Study Questions: Binder Swaps on a NADAR Domain-Containing Protein

The target is a NADAR domain-containing protein from Bacteroidales, and the binder is a 64-residue minibinder.

Target sequence: MNFYSIAPFIQEFYPEYYSIETYPVSECVAIRKVKEFWGILGNFAPTPIVINNVTFKTSELLFQLMKFKDEEPVKAVFSANNPKMTTKHWEKTHRREDWGKIIVDAMKFCLTKKYEQSEDFRKELERSKGKYIVEDQTSFPKKTPDTWGVKQQGDNYVGPNLLGRLLMELRDNGKLEYKLPDDAFTFLQYLK

Starting binder, the first template: QSYYPLLSGMSNEELFAFLRTMGAKDDELSEEIAEVVEERFDEEEMSDSMFDAFLEVIEEIMRR

Computed backbone of the complex, before any changes:
């Protein structure tokens, strides 16, 4: 149990996703590096999203920006070469206090926009039909996967796999249901 | 090919020197160093000032 800990706010605010999943490797498509097979399904793929005439180069960038309501971190993250690291700098002091309550809805929003706007993403998602989708973090140095992914253990991928689960929901249902607070898009006012 | 076994054995100071010496020569290396740095920061094994130093160099190496 502790070997595969899921972020505690998932248990409180998203109990439907609070579980460790197991997938036979032979029945999976696995998201790894952007340039590898299935890389378009991952958040670092160059599948731009446009909102209010602002272009976000990746769903990852859009997701990270949703953590902030203040101008300084928003501009810094938007212009960064490594948005994920830049976000870690700013989120200790500027991350919205309710992030844990909205984190999954924010990811659902980002994936929904990617689905609406990227034909390549829609096609690759459809091509995965009949298989489980996992975010494969086996090569990462941490012993356990984070909330979003899995690590290979023998003939299985094991982990929370929240990204893969949301992608399978989107693929199989054609949409994701999400609810965001009225101030979820405050960051957009600082971007042009 | 993964650099993680090599990197995981380095102290923060050794890792920083390695980044400055070798990171610009290999995009995969600088990306994997960033992942190690992020993990150590998340686990509170790295000070804010040290993390900021890594971030500055990584941004410079990525030069975009």
């Amino acid at each position: 149990m502790n070997f595969y800990s899921i972020a505690p706010f998932i248990q409180e605010f998203y109990p439907e996703y609070y579980s460790i999943e197991t997938y036979p490797v032979s029945e999976c498509v696995a998201i790894r590096k952007v340039k590898e097979f299935w890389g378009i399904l991952g958040n670092f793929a160059p599948t731009p999203i446009v909102i209010n005439n602002v272009t976000f180069k990746t769903s990852e960038l859009l997701f990270q920006l949703m953590k902030f309501k203040d101008e300084e971190p928003v501009k810094a993250v938007f212009s960064a070469n490594n948005p994920k690291m830049t976000t870690k700098h700013w989120e200790k002091t500027h991350r919205r206090e309710d992030w844990g309550k909205i984190i999954v809805d924010a990811m659902k929003f980002c994936l929904t926009k990617k689905y609406e706007q990227s034909e390549d993403f829609r096609k690759e998602l459809e091509r995965s039909k009949g298989k489980y989708i996992v975010e494969d973090q086996t090569s990462f140095p941490k012993k356990t996967p984070d909330t979003w992914g899995v690590k290979q253990q023998g003939d299985n991928y094991v982990g929370p796999n929240l990204l893969g689960r949301l992608l399978m929901e989107l693929r199989d249902n054609g949409k994701l249901e999400y609810k965001l607070p009225d101030d979820a898009f405050t960051f957009l006012q600082y971007l042009k | 090919q993964s650099y993680y076994p090599l990197l995981s054995g380095m102290s923060n100071e050794e890792l920083f020197a390695f980044l400055r010496t070798m990171g610009a020569k290999d995009d995969e290396l600088s990306e994997e160093i960033a992942e190690v740095v992020e993990e150590r920061f998340d686990e509170e094994e790295m000070s804010d000032s040290m993390f900021d130093a890594f971030l500055e160099v990584i941004e410079e190496i990525m030069r975009r």

Every structure and every binding outcome here is computed rather than measured, so any of them could be wrong.

Problem: On the binder's helix 3, Glu39 packs against the target's Pro141 and Lys142, and its side chain hydrogen-bonds to the backbone of Lys142. On helix 4, Phe54 only grazes the target's Met85. If we swap in the p.Glu39Asp + p.Phe54Tyr variant, does the binder hold onto the target any differently?

Solution: Yes, it is predicted to lose some hold, so the template stays. Asp39 still packs on Pro141 and Lys142 and gains a salt bridge with Lys142, but the hydrogen bond to the backbone is gone. Tyr54 still just grazes Met85. Elsewhere, the binder's Tyr4 leaves the target's Phe140 and Asp42 no longer packs on Lys88. Perhaps the shorter acid costs more in lost contacts than its salt bridge returns.

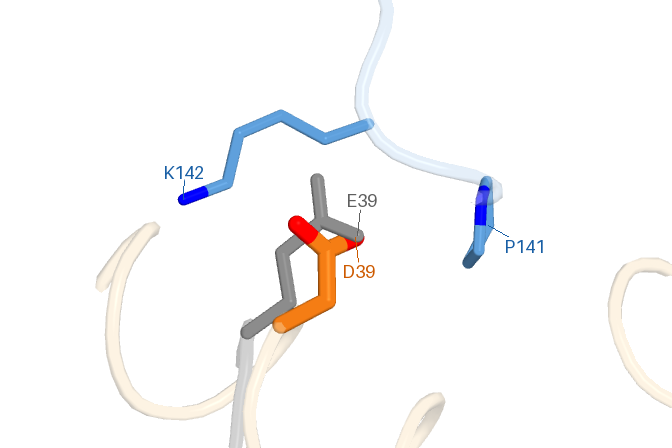
p.Glu39Asp beside the target's Pro141 and Lys142, with the old side chain in gray, the new one in orange and the target's residues in blue. Each close-up shows one of several predicted models, with close polar atoms joined by dashes; only those that persist from model to model count as bonds in the text.

Problem: Glu38, on helix 3, packs on the target's Lys84, Met85 and Lys88 and forms a salt bridge with Lys84. Its neighbor Glu39 has the contacts described above. Does the p.Glu38Met + p.Glu39Ala variant hold on to the target more tightly?

Solution: Seemingly yes; predicted binding improves, and this candidate becomes the template. Met38 keeps all three packing contacts without the salt bridge, and Ala39 still packs on Pro141 and Lys142 without the hydrogen bond. The binder's Glu28 now pairs with the target's Lys33, while Glu43 loses its salt bridge with Lys142. A likely reason is that nonpolar Met38 suits Met85 better than a charged residue does, though the two swaps can't be separated.

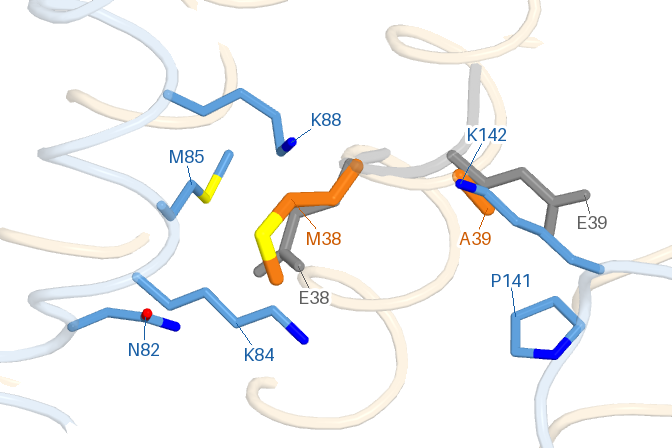
p.Glu38Met + p.Glu39Ala, drawn with the target's Asn82, Lys84, Met85, Lys88, Pro141 and Lys142.

Problem: In the template, Val36 packs on the target's Pro141, and Ala39 packs on Pro141 and Lys142. Both sit on helix 3. Should I prioritize p.Val36Asp + p.Ala39Arg when choosing which binders to make?

Solution: No, deprioritize it; predicted binding falls sharply, and the template stays. Asp36 only skims Pro141, while Arg39 still packs on both of its old partners. The binder's Glu59 also stops packing on the target's Ala80. One plausible cause is charge: Asp36 faces a nonpolar proline, and Arg39 brings a positive charge up to a lysine.

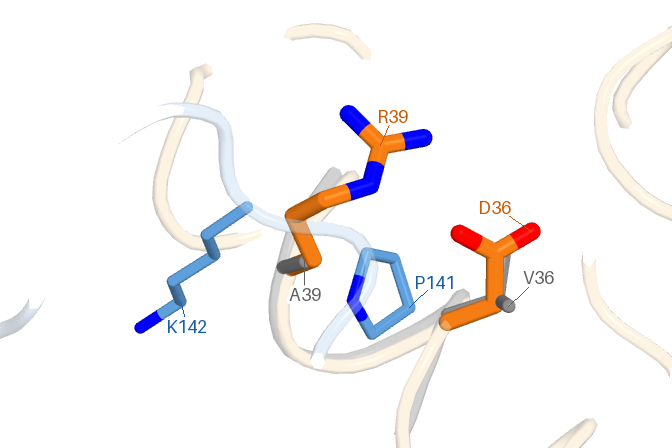
p.Val36Asp + p.Ala39Arg near the target's Pro141 and Lys142.

Problem: Ala34 lightly touches the target's Asn82 and Met85, while Phe41 packs on Lys88 and Lys92. Both belong to helix 3. If we swap in the p.Ala34Val + p.Phe41Met variant, does the binder hold onto the target any differently?

Solution: Yes, it is predicted to lose much of its hold, and the template is kept. The binder settles in a shifted position, where Val34 has no steady contact and Met41 merely brushes Asn82. The binder's Val37 also leaves Met85. Losing the aromatic ring beside the two lysines may contribute, but the shift blurs the cause.

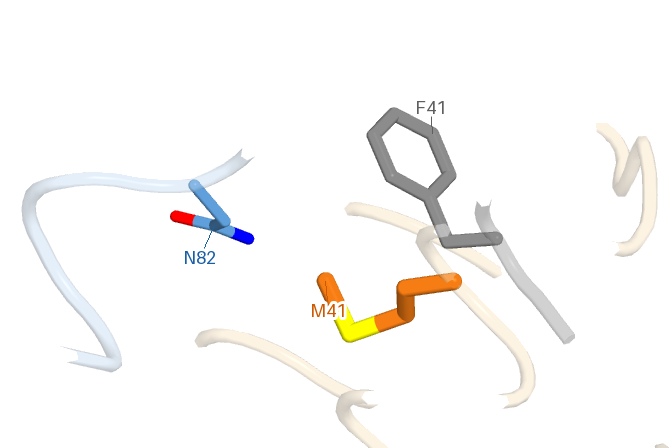
p.Phe41Met near the target's Asn82, with the old binder laid onto the new pose.

Problem: Ala34 has the same light contacts with the target's Asn82 and Met85, and Met38 packs on Lys84, Met85 and Lys88. Does the p.Ala34Asp + p.Met38Gly variant hold on to the target more tightly?

Solution: Seemingly not; its grip is predicted to loosen greatly, and the template stays. The model can't place this candidate reliably, so its new contacts can't be read. Glycine has no side chain to replace methionine's packing, which probably hurts, but Asp34 may share the blame.

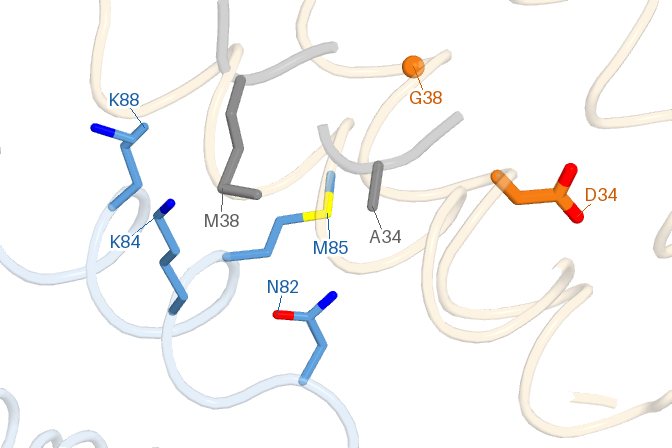
p.Ala34Asp + p.Met38Gly laid onto the template's pose, with the target's Asn82, Lys84, Met85 and Lys88.

Problem: Tyr4, on helix 1, packs on the target's Ser139 and Pro141. Phe54, on helix 4, grazes Met85. Should I prioritize p.Tyr4Leu + p.Phe54Leu when choosing which binders to make?

Solution: No particular reason; predicted binding is about the same, and the template is retained. Leu4 touches Ser139 and Pro141 more lightly, and Leu54 still grazes Met85. The pair suggests that neither aromatic ring is critical, though small opposing effects could cancel.

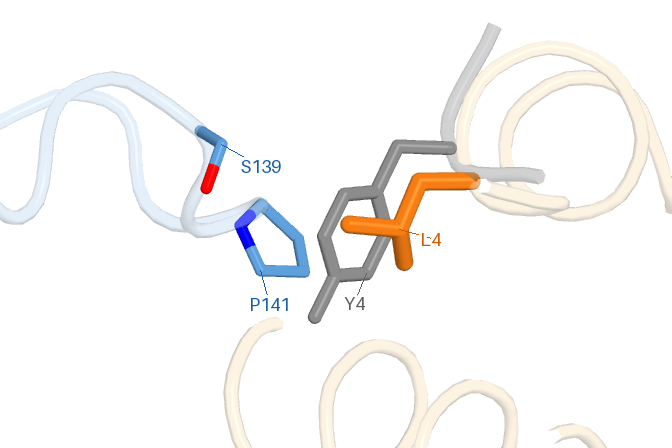
p.Tyr4Leu beside the target's Ser139 and Pro141.

Problem: Met38 packs on the target's Lys84, Met85 and Lys88, and Ile58, on helix 4, packs on Met85. If we swap in the p.Met38Tyr + p.Ile58Arg variant, does the binder hold onto the target any differently?

Solution: Yes, it is predicted to lose hold badly, so the template stays. No reliable placement emerges, and the new contacts remain unknown. Arg58 would put a charge where a nonpolar side chain met Met85, a likely problem, but bulky Tyr38 could matter too.

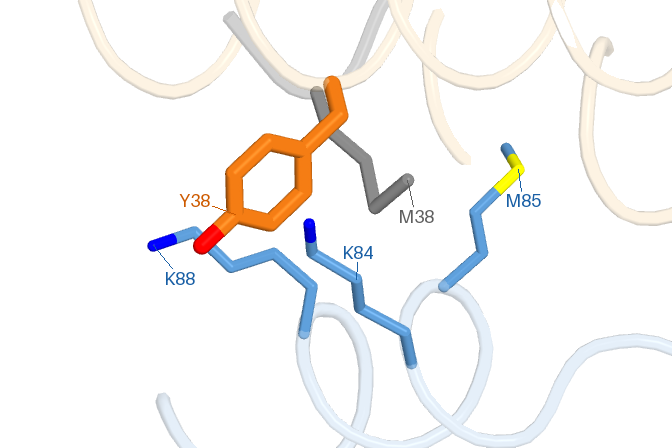
p.Met38Tyr with the target's Lys84, Met85 and Lys88.

Problem: On helix 4, Glu59 packs on the target's Ala80 and Asn81. Its side chain hydrogen-bonds to the backbone of Asn81 and Asn82, and to the Asn81 side chain. Arg63 lightly touches Asn81. Does the p.Glu59Leu + p.Arg63Leu variant hold on to the target more tightly?

Solution: Seemingly not; the predicted grip loosens greatly, and the template is unchanged. Leu59 keeps only a hydrogen bond from its own backbone to Asn81, while Leu63 still touches Asn81 lightly. Leucine's nonpolar side chain can't replace glutamate's hydrogen bonds, which probably explains much of the drop.

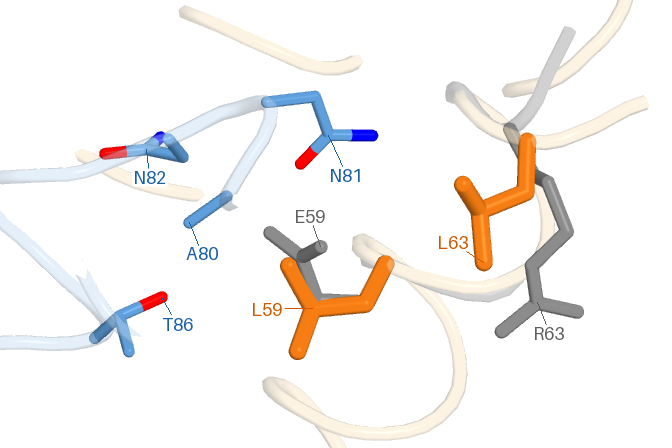
p.Glu59Leu + p.Arg63Leu around the target's Ala80, Asn81, Asn82 and Thr86.

Problem: Glu28, on helix 3, forms a salt bridge with the target's Lys33, and Arg63 lightly touches Asn81. Should I prioritize p.Glu28Asp + p.Arg63Gln when choosing which binders to make?

Solution: No particular reason; binding is predicted to be about level, and the template stays. Asp28 pairs with the target's Lys35 instead of Lys33, and Gln63 touches Asn81 as lightly as before. Keeping a negative charge near these lysines may be what matters at position 28.

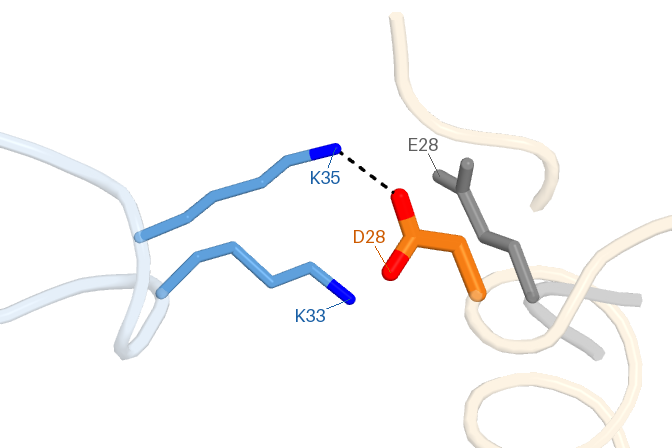
p.Glu28Asp with the target's Lys33 and Lys35.

Problem: Asp42, on helix 3, packs on and forms salt bridges with the target's Lys88 and Lys142. Leu55, on helix 4, packs on Met85, Thr86 and His89. If we swap in the p.Asp42Gln + p.Leu55Gln variant, does the binder hold onto the target any differently?

Solution: Yes, much of its hold is predicted to go, and the template stays. The modelled placement is too uncertain to read contacts from. Glutamine is uncharged, so Gln42 can't form salt bridges, and Gln55 is a polar stand-in for a nonpolar residue. Either could be responsible.

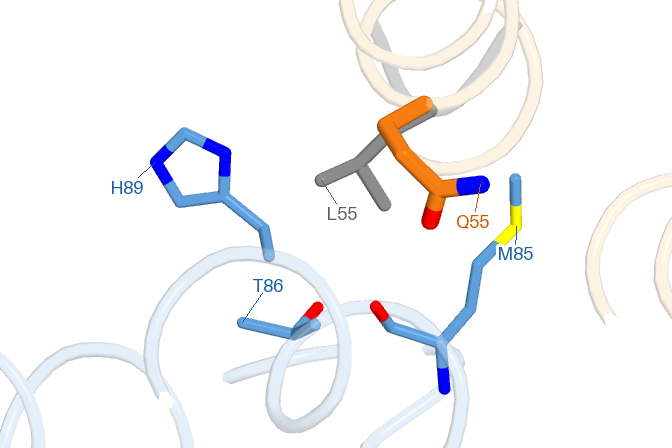
p.Leu55Gln laid onto the template's pose, with the target's Met85, Thr86 and His89.

Problem: Met38 packs on the target's Lys84, Met85 and Lys88. Glu59 packs on Ala80 and Asn81 and holds the Asn81–Asn82 stretch through side-chain hydrogen bonds. Does the p.Met38Glu + p.Glu59Gln variant hold on to the target more tightly?

Solution: Seemingly not; a large loss is predicted, and the template holds its place. Glu38 keeps its packing and adds a salt bridge with Lys84. Gln59 hydrogen-bonds to Thr86, and its backbone to Asn81, but the old side-chain bonds to Asn81 and Asn82 are gone. The binder also shifts, and Glu28 and Glu35 lose their salt bridges with the target's Lys33 and Lys84. One regained salt bridge apparently doesn't offset all this.

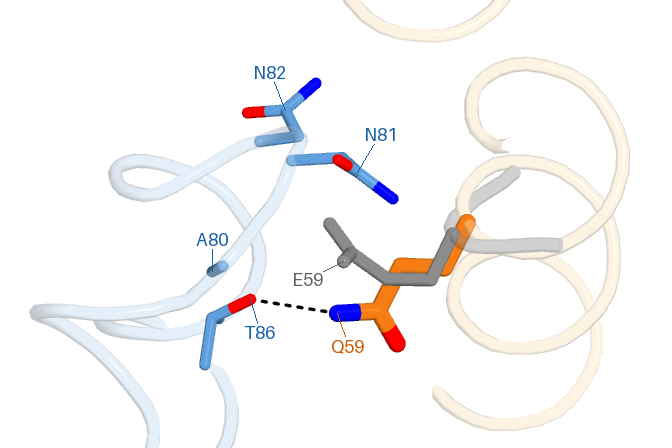
p.Glu59Gln with the target's Ala80, Asn81, Asn82 and Thr86.

Problem: Phe41 packs on the target's Lys88 and Lys92, and Ile58 packs on Met85. Should I prioritize p.Phe41Met + p.Ile58Leu when choosing which binders to make?

Solution: No, deprioritize it; predicted binding falls, and the template remains. Met41 keeps Lys88 but loses Lys92, while Leu58 still packs on Met85. The binder's Asp42 also stops packing on Lys88. Methionine lacks an aromatic ring, which may make it a weaker partner for the lysines.

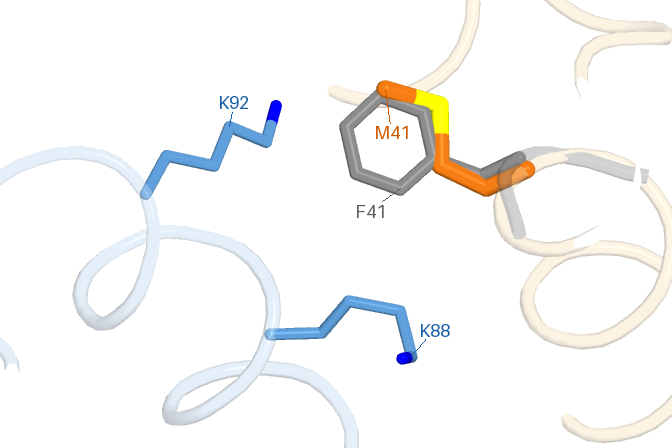
p.Phe41Met beside the target's Lys88 and Lys92.

Problem: Asp48, at helix 4, forms a salt bridge with the target's Lys92. Glu59 packs on Ala80 and Asn81 and hydrogen-bonds through its side chain to Asn81 and Asn82. If we swap in the p.Asp48Ser + p.Glu59Ala variant, does the binder hold onto the target any differently?

Solution: Yes, it is expected to hold less well, so the template stays. Ser48 barely reaches Lys92, and Ala59 has only a light touch on Asn81. Both swaps remove a negative charge and its polar contacts, a likely shared cause.

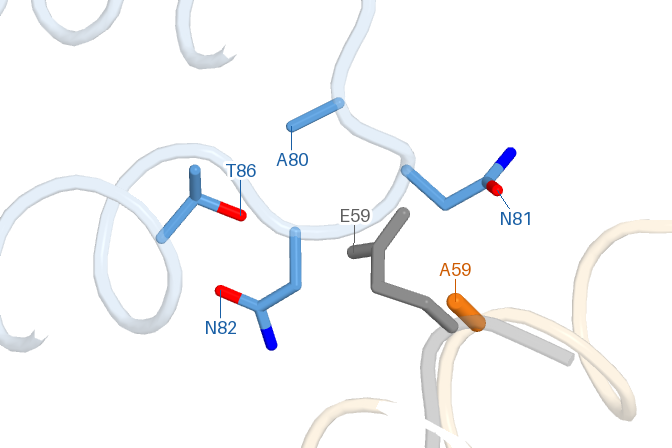
p.Glu59Ala near the target's Ala80, Asn81, Asn82 and Thr86.

Problem: On helix 4, Phe51 packs on the target's Met85, Lys88 and His89, and Ile58 packs on Met85. Does the p.Phe51Ile + p.Ile58Trp variant hold on to the target more tightly?

Solution: Seemingly not; its predicted grip weakens greatly, and the template is kept. The model offers no dependable placement, so contacts can't settle the reason. A size mismatch is possible: Ile51 is smaller than phenylalanine, and Trp58 is much larger than isoleucine.

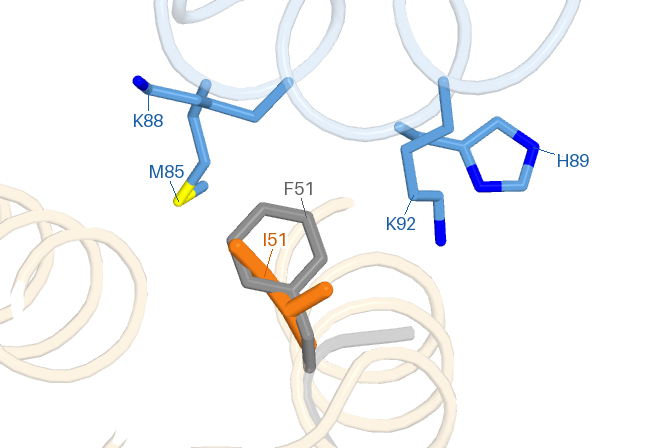
p.Phe51Ile with the target's Met85, Lys88, His89 and Lys92.

Problem: Phe41 packs on the target's Lys88 and Lys92, and Met62, on helix 4, packs on Asn81. Should I prioritize p.Phe41Tyr + p.Met62Leu when choosing which binders to make?

Solution: Yes, prioritize it; predicted binding rises, and this candidate becomes the template. Tyr41 keeps both lysine contacts and adds a hydrogen bond to Lys92, while Leu62 still packs on Asn81. The binder's Glu31 also gains a hydrogen bond to the target's Asn82. Tyrosine probably helps by keeping the ring and adding a polar group, but Leu62 may contribute.

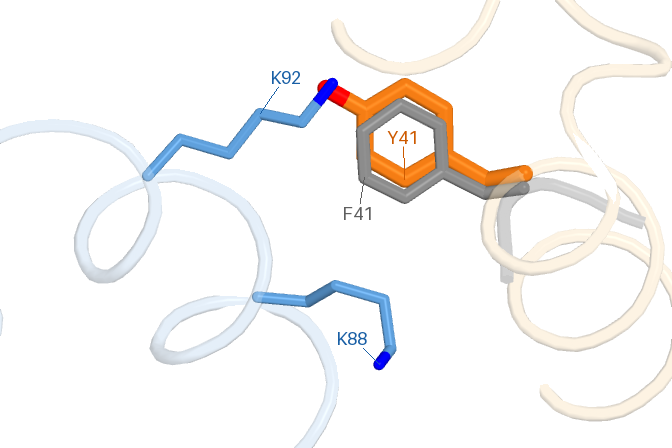
p.Phe41Tyr with the target's Lys88 and Lys92.

Problem: Asp48 forms a salt bridge with the target's Lys92. Glu59 packs on Ala80 and Asn81, and its side chain hydrogen-bonds to the backbone of Asn81 and Asn82. If we swap in the p.Asp48Glu + p.Glu59His variant, does the binder hold onto the target any differently?

Solution: Yes, a severe loss of hold is predicted, and the template stays. The binder shifts; Glu48 barely touches Lys92, and His59 packs only on Ala80. Tyr41 loses its contacts with Lys92, and Glu31 its bond to Asn82. Replacing the acid at position 59 likely hurts, but the shift makes the share of each swap unclear.

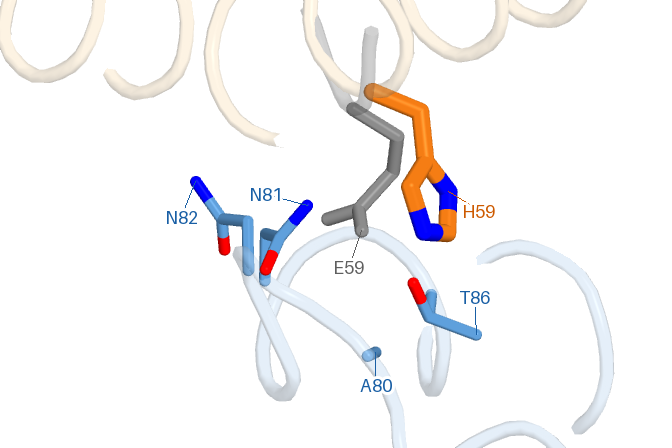
p.Glu59His around the target's Ala80, Asn81, Asn82 and Thr86.

Problem: Glu28 forms a salt bridge with the target's Lys33, and Phe51 packs on Met85, Lys88 and His89. Does the p.Glu28Arg + p.Phe51Asn variant hold on to the target more tightly?

Solution: Seemingly not; predicted binding drops steeply, and the template stands. Arg28 has no steady contact, and Asn51 barely touches Met85. The binder's Tyr41 and Asp42 also stop packing on Lys88. Small, polar asparagine can't fill in for a large aromatic ring, and Arg28 puts positive charge near a lysine; both probably matter.

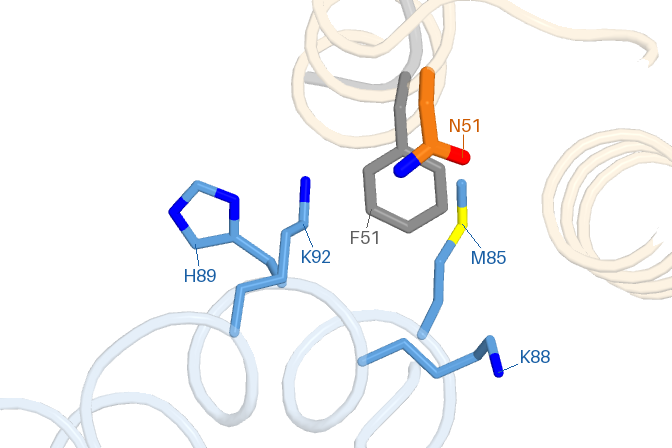
p.Phe51Asn with the target's Met85, Lys88, His89 and Lys92.

The overall best is therefore the last template, which carries p.Glu38Met + p.Glu39Ala + p.Phe41Tyr + p.Met62Leu and is predicted to bind far better than the starting binder.

Final binder: QSYYPLLSGMSNEELFAFLRTMGAKDDELSEEIAEVVMARYDEEEMSDSMFDAFLEVIEEILRR

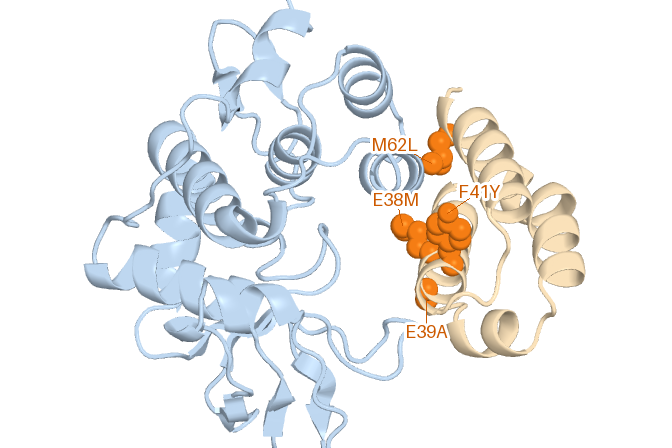
The whole final complex, with the target in pale blue, the binder in pale orange and the side chains that differ from the start as orange spheres.

What does this target want from a binder? The predictions favor helices 3 and 4 carrying most of the interface, with nonpolar side chains around the target's Met85 and acids facing its many lysines. Because every candidate pairs two swaps, each lesson about a single position is tentative.

Around Met85, the predictions favor Met38, Phe51, Leu55 and Ile58. Glycine, tyrosine or glutamate at 38, isoleucine or asparagine at 51, glutamine at 55, and arginine, tryptophan or leucine at 58 all appear in losing pairs, although Leu58 keeps its contact. At 41, an aromatic residue looks best beside Lys88 and Lys92: tyrosine appears in a winning pair, methionine in two losing ones.

For charge, the predictions favor keeping Asp42 and Asp48 near the lysines, and an acid at 28, where aspartate is tolerated. Glu59 has the most consistent support: leucine, glutamine, alanine and histidine all lose there, each beside a different partner swap. Near Pro141 and Lys142, small, uncharged Val36 and Ala39 look suitable, and adding charge there looks risky. Positions 4, 54 and 63 seem more forgiving, so they are reasonable places to vary first.